A nanobody against a gammaproteobacterial N-acetyltransferase domain

A surface that mixes exposed hydrophobic side chains with charges of both signs poses an awkward problem: a binder must cover the oily parts without leaving polar groups buried and unpaired. The target here, an N-acetyltransferase domain-containing protein from Gammaproteobacteria, offered such a surface. All structures and binding effects below were inferred by computation, and none was observed experimentally.

Target sequence: MTNKVIIRSAETRDIAAVLPLMHKLAEFEGYRHQFKVTASSLRTIIEQNNDTGIVVADSADAIVGYLAYYYLPFTYDLSPWLVIKELFVCANARNRGVGQALFAQARHLCASKGGHKIKWEVLTQNHNAQRFYQRCGAQLEDEWRIMSLRVPPA

Starting nanobody: QVKLQESGGGLVQPGESLTLSCAVSVRNFSRAYLGWYRQAPGKQREMVASIGRYGDILYLDSVKGRFTVSRDNTKNTVKLQMNSLKPEDTAIYYCNASEKVDGEIVDYWGQGTQVTVSS

Backbone model:
């Protein structure tokens, strides 16, 4: 039996399948109480399909993964760098190359706009994900630190 | 070992109510993300309701206000109260539990229970 998974841009019909996956990711990554994404906000992202987008992994029975991305609006070389913000693959789909296919689509999207760089974050303790990314051709950048500052409500 | 056992399905008339229950045996029920999915013939499985470890709830838009999900961490059960049932709610309903195992999110599924709302 051949189970084909299609990698494609999300459509509005996918919102009901994608939003629960985002909630699940937020729950296990510890930011669910800050999670503000709604069906309406996802519809806007999908319909505009501009600086922010979502790619889905579509199995015959379900959406089994997604990749949420955006383009940096300013870069020193003026090319559109793609940032992967979220990458989720259901555990039962991991050994079917779904993660690699989602990543390949991100490379295609970046190149299609004339970009040459994709950036994302990975947990320092997640050695499995880091090995996966390196097999996909990624390099760990360790000369820079990510800094954050909380901005209180006005 | 992981086991999910649904109960409470059946045949009902439009406007009636059913309560689905799922006994969930996972490593740590209190930390699990729990939910109910359904699948009608010829359609993809869709999330109906989910409930996180801290009680945050998500509903499918078409069931919001009619269905209520709850969890009982002392009995290791998740329930779906389905009120004002409609023929379009006819489906096999599946219990789902998710856990974080070795840094990865793993899903477990029950065998399903049939809900039929006659037209």

Numbering runs sequentially along each chain and follows no antibody scheme. The binder's CDR1 and CDR2 lay against a helical stretch of the target bearing His23, Lys24, Glu27, Phe28 and Arg32. CDR3 reached from there toward the target's Phe88 and Arg94, while the framework met its Asp58 to Asp61. Each trial made replacements in the binder, starting from the running best.

Trial 1 introduced R53F and D56S in CDR2, with V101I in CDR3. Next to the running best, here the starting design, the variant was predicted to bind about equally well. Phe53 kept the backbone hydrogen bond to target Glu27 and added packing against it and Phe28. Ser56 exchanged a salt bridge with target Arg32 for a hydrogen bond to Glu27, removing a like-charge pairing. Ile101 made no lasting contact. Gains and losses may have cancelled, and nothing was kept.

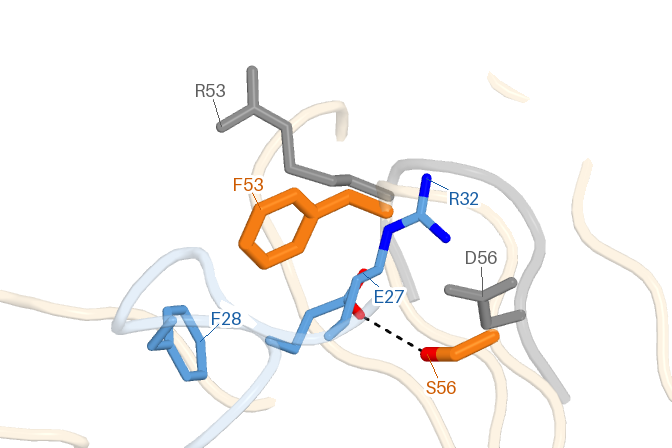
R53F and D56S beside target Glu27, Phe28 and Arg32, with old side chains in gray, new ones in orange and target residues in blue. In every panel, a dashed line is a polar contact in that particular model; the text goes by what most predictions agree on, which may be fewer bonds.

Trial 2 combined G52N in CDR2 with S98W and D107W in CDR3. With these replacements, the binder was expected to bind far worse. No reliable pose emerged. Gly52 had grazed target Glu27, while Ser98 and Asp107 had been polar partners for target Lys24. Tryptophans cannot balance that charge, and all the new side chains were larger, so lost pairing and crowding were both plausible causes.

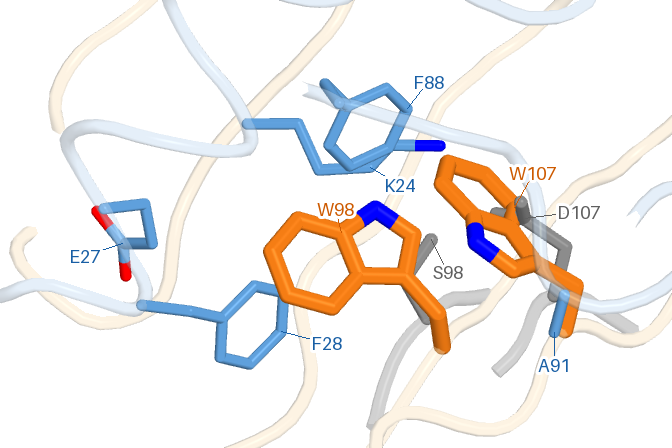
S98W and D107W laid onto the earlier design's pose, near target Lys24, Glu27, Phe28, Phe88 and Ala91.

Trial 3 made Y54W and L58S in CDR2. Predicted binding was essentially unaffected. Trp54 lost the tyrosine's contact with target Arg32. Ser58 gave up the leucine's packing on target Leu19, Pro20 and His23 but hydrogen-bonded to Arg32, suggesting that this position could accept a polar group. The starting design remained the running best.

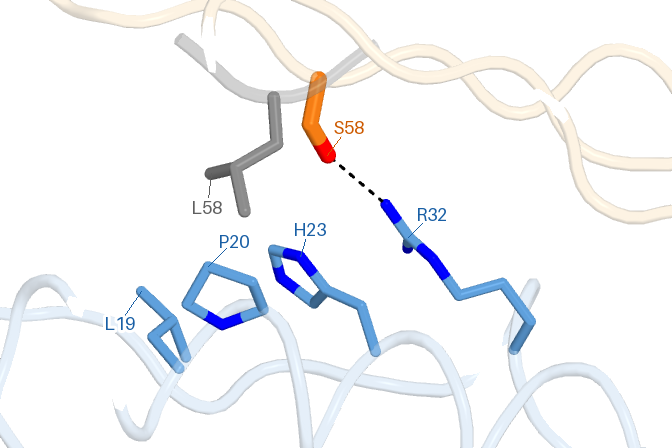
L58S with target Leu19, Pro20, His23 and Arg32.

Trial 4 paired R53F with S98D. Modelled engagement of the target intensified. Phe53 again lay against target Glu27 and Phe28, and Asp98 turned the serine's hydrogen bond with target Lys24 into a salt bridge. The binder's Tyr37 and Asn96 also gained hydrogen bonds to that lysine, while its Asp107 let go. Surrounding the charge with polar partners probably helped, although neither replacement was tested alone. Both entered the running best.

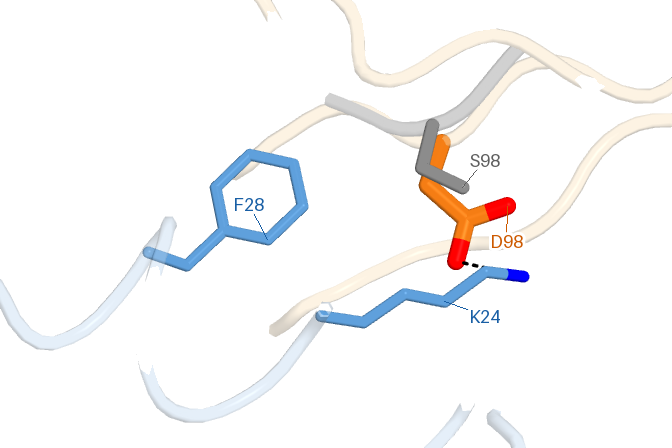
S98D with target Lys24 and Phe28.

Trial 5 brought Y54E and D56Y into CDR2. Compared with the running best, this variant was predicted to bind better. Glu54 kept the backbone hydrogen bond to target Glu27 but put like charges close together. Tyr56 still packed on target Arg32, without the aspartate's salt bridge or its proximity to Glu27. An aromatic ring can suit arginine's flat end, but the contacts did not clearly explain the gain. Both replacements were carried forward.

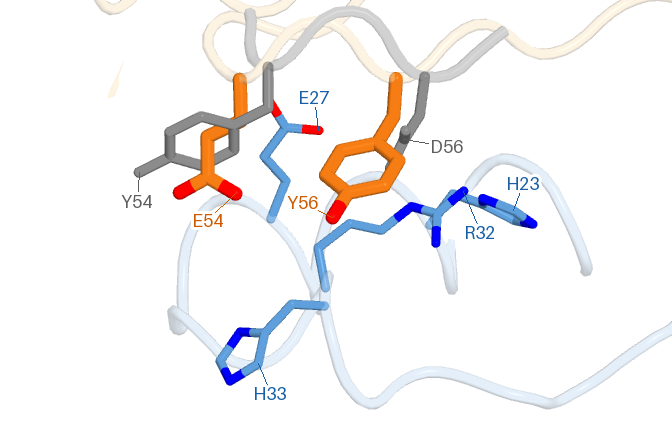
Y54E and D56Y among target His23, Glu27, Arg32 and His33.

Trial 6 made L58F in CDR2, with G103T and D107I in CDR3. This binder was expected to bind far worse. Phe58 extended the leucine's packing to target Leu19, and Thr103 reached target Asn126 and Asn128. In the running best, however, binder Asp107 had come to hydrogen-bond with target Asn92 and the backbone of Ala91 and Asn92. Ile107 merely rested on target Cys90. Losing those bonds may have outweighed the additions.

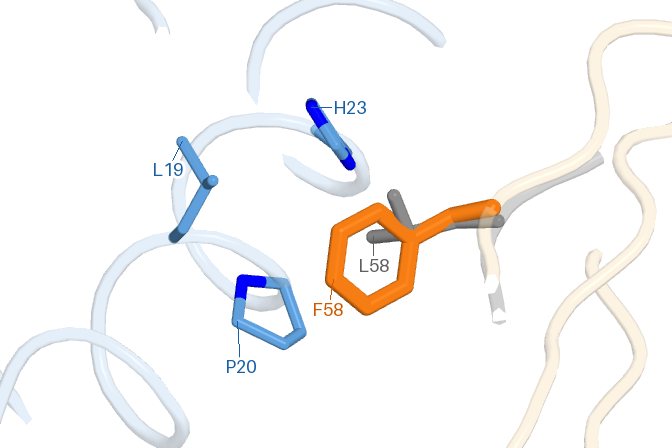
L58F with target Leu19, Pro20 and His23.

Trial 7 tested E54I and D107S. Binding suffered in the prediction. Ile54 retained the backbone bond to target Glu27, removed the like-charge pairing and packed on target Arg32, all apparently favorable. Ser107, shorter than aspartate and uncharged, only brushed target Asn92. That looked the likelier cause, though the two effects could not be separated.

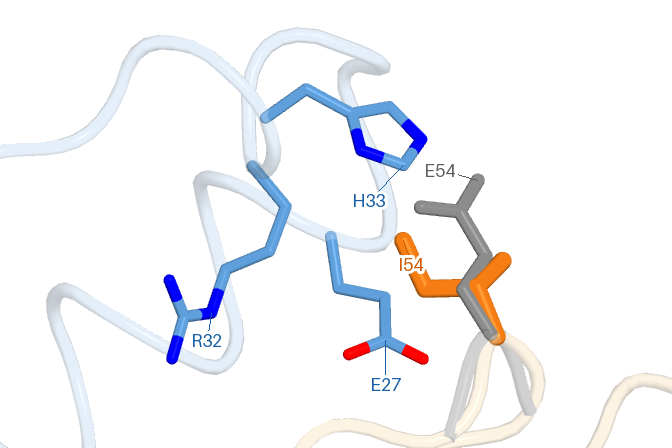
E54I with target Glu27, Arg32 and His33.

Trial 8 combined L58R and D98Q. Computed engagement waned sharply. Arg58 kept the leucine's contact with target Pro20 but left His23. Gln98 reduced the salt bridge with target Lys24 to a hydrogen bond and no longer packed on Phe28. Framework hydrogen bonds to the target's Asp58, Ser59 and Asp61 also vanished, suggesting that the disturbance spread across the interface.

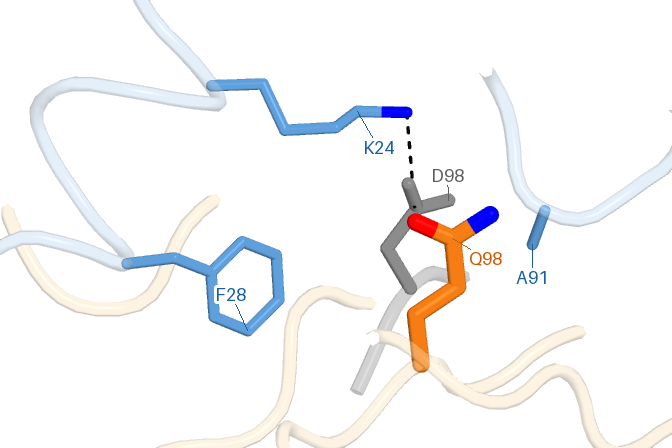
D98Q with target Lys24, Phe28 and Ala91.

Trial 9 made G55T in CDR2 and D107A. Next to the running best, the variant was predicted to bind worse. Thr55, like the glycine, scarcely met target Glu27. Ala107 touched target Cys90, but a methyl group cannot reproduce aspartate's hydrogen bonds to Ala91 and Asn92. The visible loss lay there, though replacing glycine might also have strained CDR2.

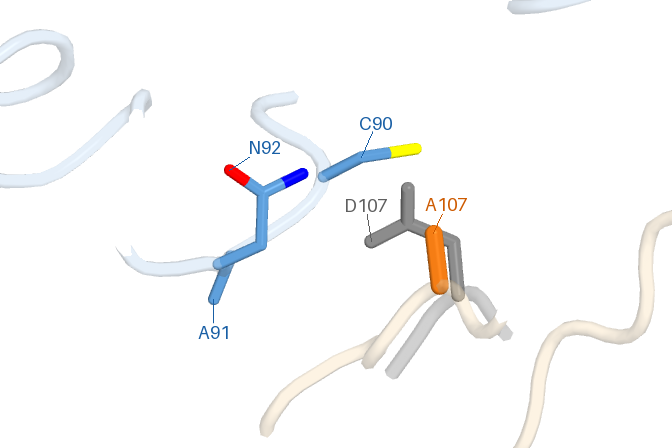
D107A with target Cys90, Ala91 and Asn92.

Trial 10 introduced G52R and Y56Q, with E99P in CDR3. With these changes, the binder was expected to bind far worse. The model found no convincing placement, so new contacts could not be read. Tyr56 had covered target Arg32, whereas Gly52 and Glu99 had only skimmed target Glu27 and Phe28, respectively. Even so, arginine needs far more room than glycine, and proline restricts the backbone, so any of the three could have contributed.

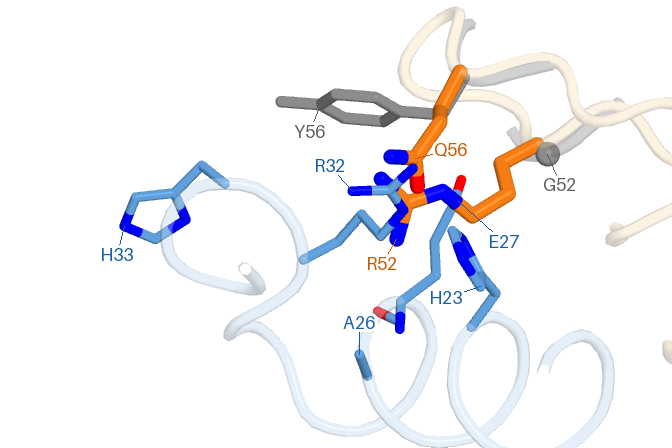
Y56Q and G52R laid onto the earlier design's pose, near target His23, Ala26, Glu27, Arg32 and His33.

Trial 11 paired D98S with D102G in CDR3. Predicted binding suffered. Ser98 kept the packing on target Lys24 and Phe28 but offered only a hydrogen bond to the lysine. Binder Asp107 resumed its salt bridge with Lys24 and lost its bond to target Ala91, hinting that an acid at 98 freed it to work elsewhere. Gly102 also lost a backbone hydrogen bond to target Asn128, which may have shared the blame.

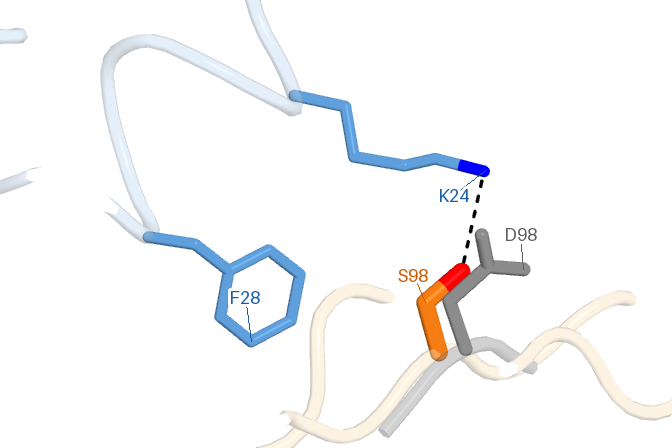
D98S with target Lys24 and Phe28.

Trial 12 combined L58H, V101I and E104V. Engagement intensified in the model. His58 hydrogen-bonded to target His23 and Arg32 while still packing on His23, as a compact polar ring can. Val104 traded a salt bridge with target Arg94 for packing on Ala91, and Ile101 made no steady contact. Binder Ile105 and Asp107 gained hydrogen bonds through their backbones to target Ala91 and Asn92, respectively, suggesting that CDR3 had settled closer. All three replacements joined the running best, their separate contributions unknown.

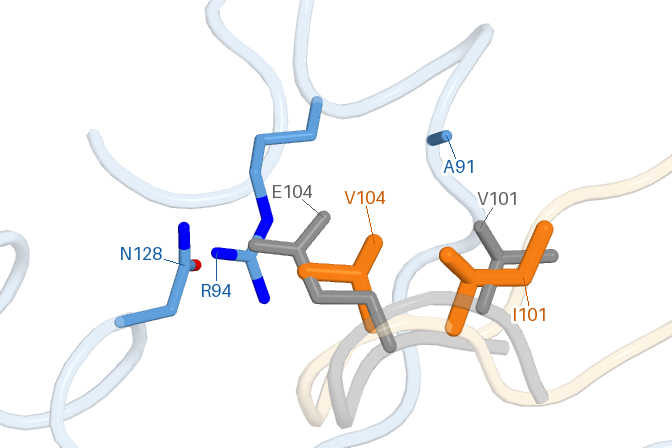
E104V and V101I with target Ala91, Arg94 and Asn128.

Trial 13 made Y56W and D107V. Against the running best, the variant was predicted to bind far worse. Trp56 spread beyond target Arg32 to His23, Ala26, Glu27 and Phe35. Val107 kept contact with target Cys90 but lost the hydrogen bonds to Asn92, and framework contacts with target Asp61 and Ala62 fell away. The broader aromatic contact either failed to compensate or itself disturbed the fit.

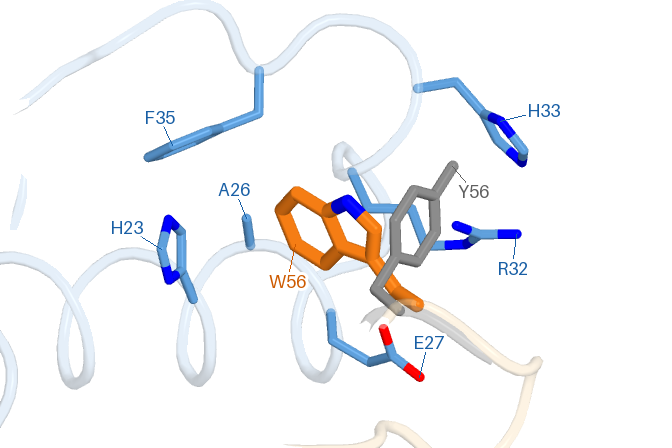
Y56W among target His23, Ala26, Glu27, Arg32, His33 and Phe35.

Trial 14 tested V104F and D107P in CDR3. The resulting binder was expected to bind worse. Phe104 packed on target Arg94 in place of Ala91, and Pro107 only grazed target Ala91 and Asn92. Proline has neither a carboxylate nor a backbone NH, which could explain the missing hydrogen bonds.

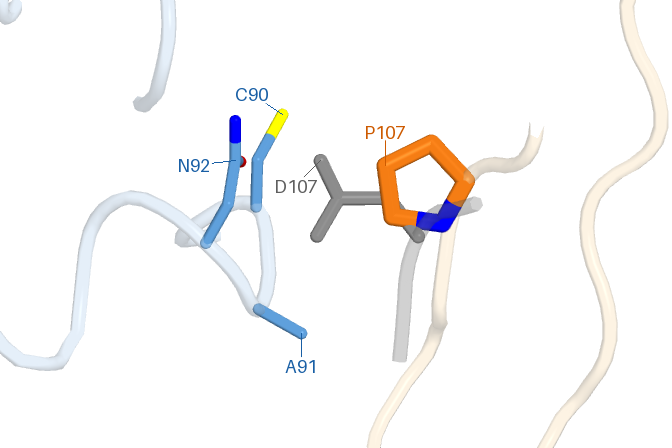
D107P with target Cys90, Ala91 and Asn92.

Trial 15 paired G52Y with I105V in CDR3. Computed binding suffered badly, and no trustworthy pose remained. Ile105 had packed on target Phe28 and Phe88, which the shorter valine might reach less well. Yet asparagine, arginine and tyrosine at binder position 52 had each accompanied a lost pose. This suggested little room beside target Glu27, although none was tested alone.

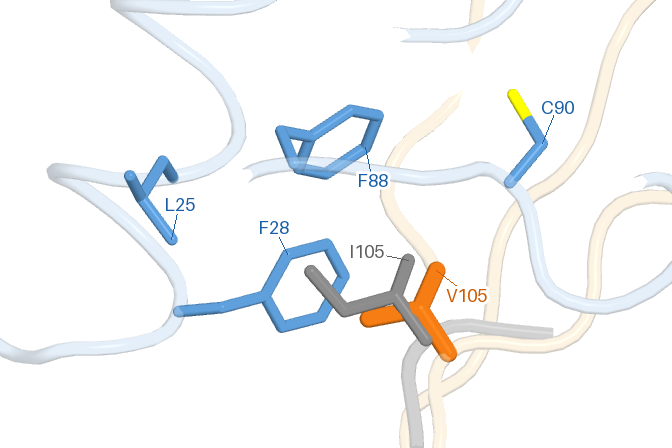
I105V with target Leu25, Phe28, Phe88 and Cys90.

Trial 16 introduced E54L, G103N and D107L. Modelled engagement waned steeply. Leu54 preserved the backbone bond and packing with target Glu27, and Asn103 leaned on target Asn126. Leu107 resembled aspartate in shape but kept only the contact with target Cys90. Binder Val104 and Ile105 also lost their hold on target Ala91, as though this stretch of CDR3 had loosened.

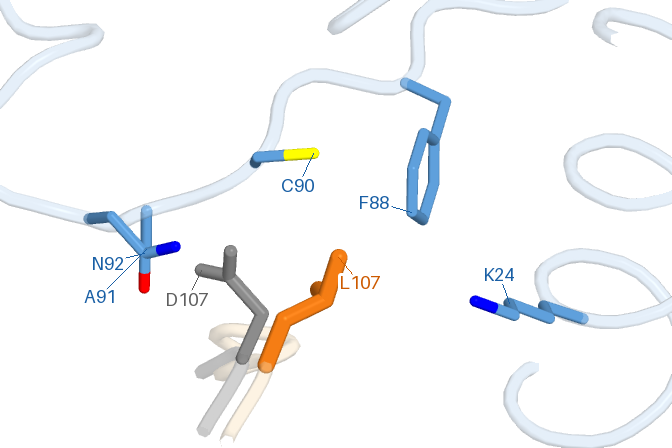
D107L with target Lys24, Phe88, Cys90, Ala91 and Asn92.

Trial 17 made Y56M and D107T. Next to the running best, this variant was predicted to bind far worse. Met56 still packed on target Arg32, and binder Glu54 gained a salt bridge to it. Thr107, despite its hydroxyl, lost the bonds to target Asn92 and hardly reached Cys90. Framework hydrogen bonds disappeared too. Polarity alone seemed insufficient at 107.

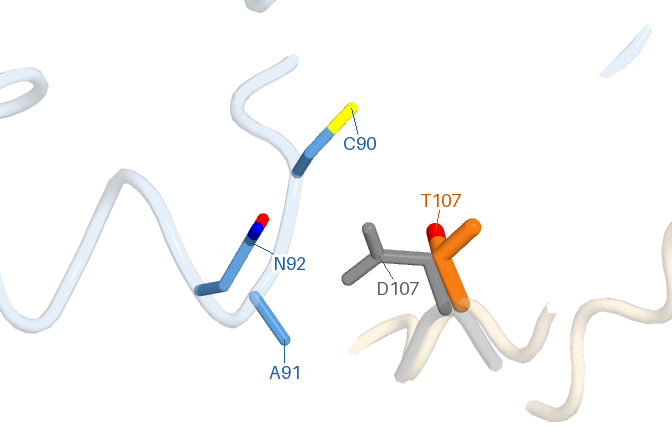
D107T with target Cys90, Ala91 and Asn92.

The overall best was the design from trial 12, carrying R53F, Y54E, D56Y, L58H, S98D, V101I and E104V. It had a confidently modelled interface and was predicted to bind far better than the start.

Final sequence: QVKLQESGGGLVQPGESLTLSCAVSVRNFSRAYLGWYRQAPGKQREMVASIGFEGYIHYLDSVKGRFTVSRDNTKNTVKLQMNSLKPEDTAIYYCNADEKIDGVIVDYWGQGTQVTVSS

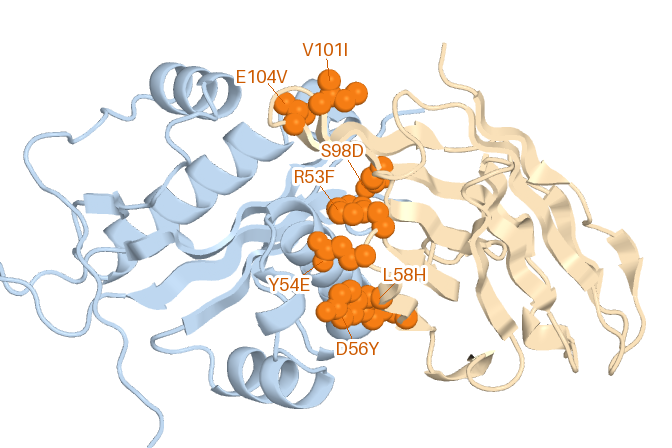
The whole final complex, with the target in pale blue, the binder in pale orange and side chains that differ from the start as orange spheres.

The predictions favored a binder that met this target's polar groups with specific partners. In CDR3, that meant an acid at 98 for target Lys24, supported by binder Tyr37 and Asn96, and aspartate at 107 for target Asn92. Every variant that replaced Asp107 fared worse, though each carried other changes. Between them, the best design used Lys100 against target Glu29, a small hydrophobic side chain at 104 against Ala91, and isoleucine at 105 against Phe28 and Phe88.

In CDR2, the predictions favored glycine at 52, phenylalanine at 53 over target Glu27 and Phe28, tyrosine at 56 on Arg32, and histidine at 58 bonding to His23 and Arg32. Position 54 held Glu27 through its backbone, with a less clear side-chain preference. Binder Tyr33 covered the same helical stretch, while framework Gln39, Gln44 and Arg45 held the target's Asp58 to Ala62.

The changes to avoid, by these predictions, were adding a side chain at 52, removing the charge at 98, and trading the hydrogen bonds at 107 for hydrophobic contact. Extra packing from larger rings at 56 or 58 did not rescue variants that had lost those bonds.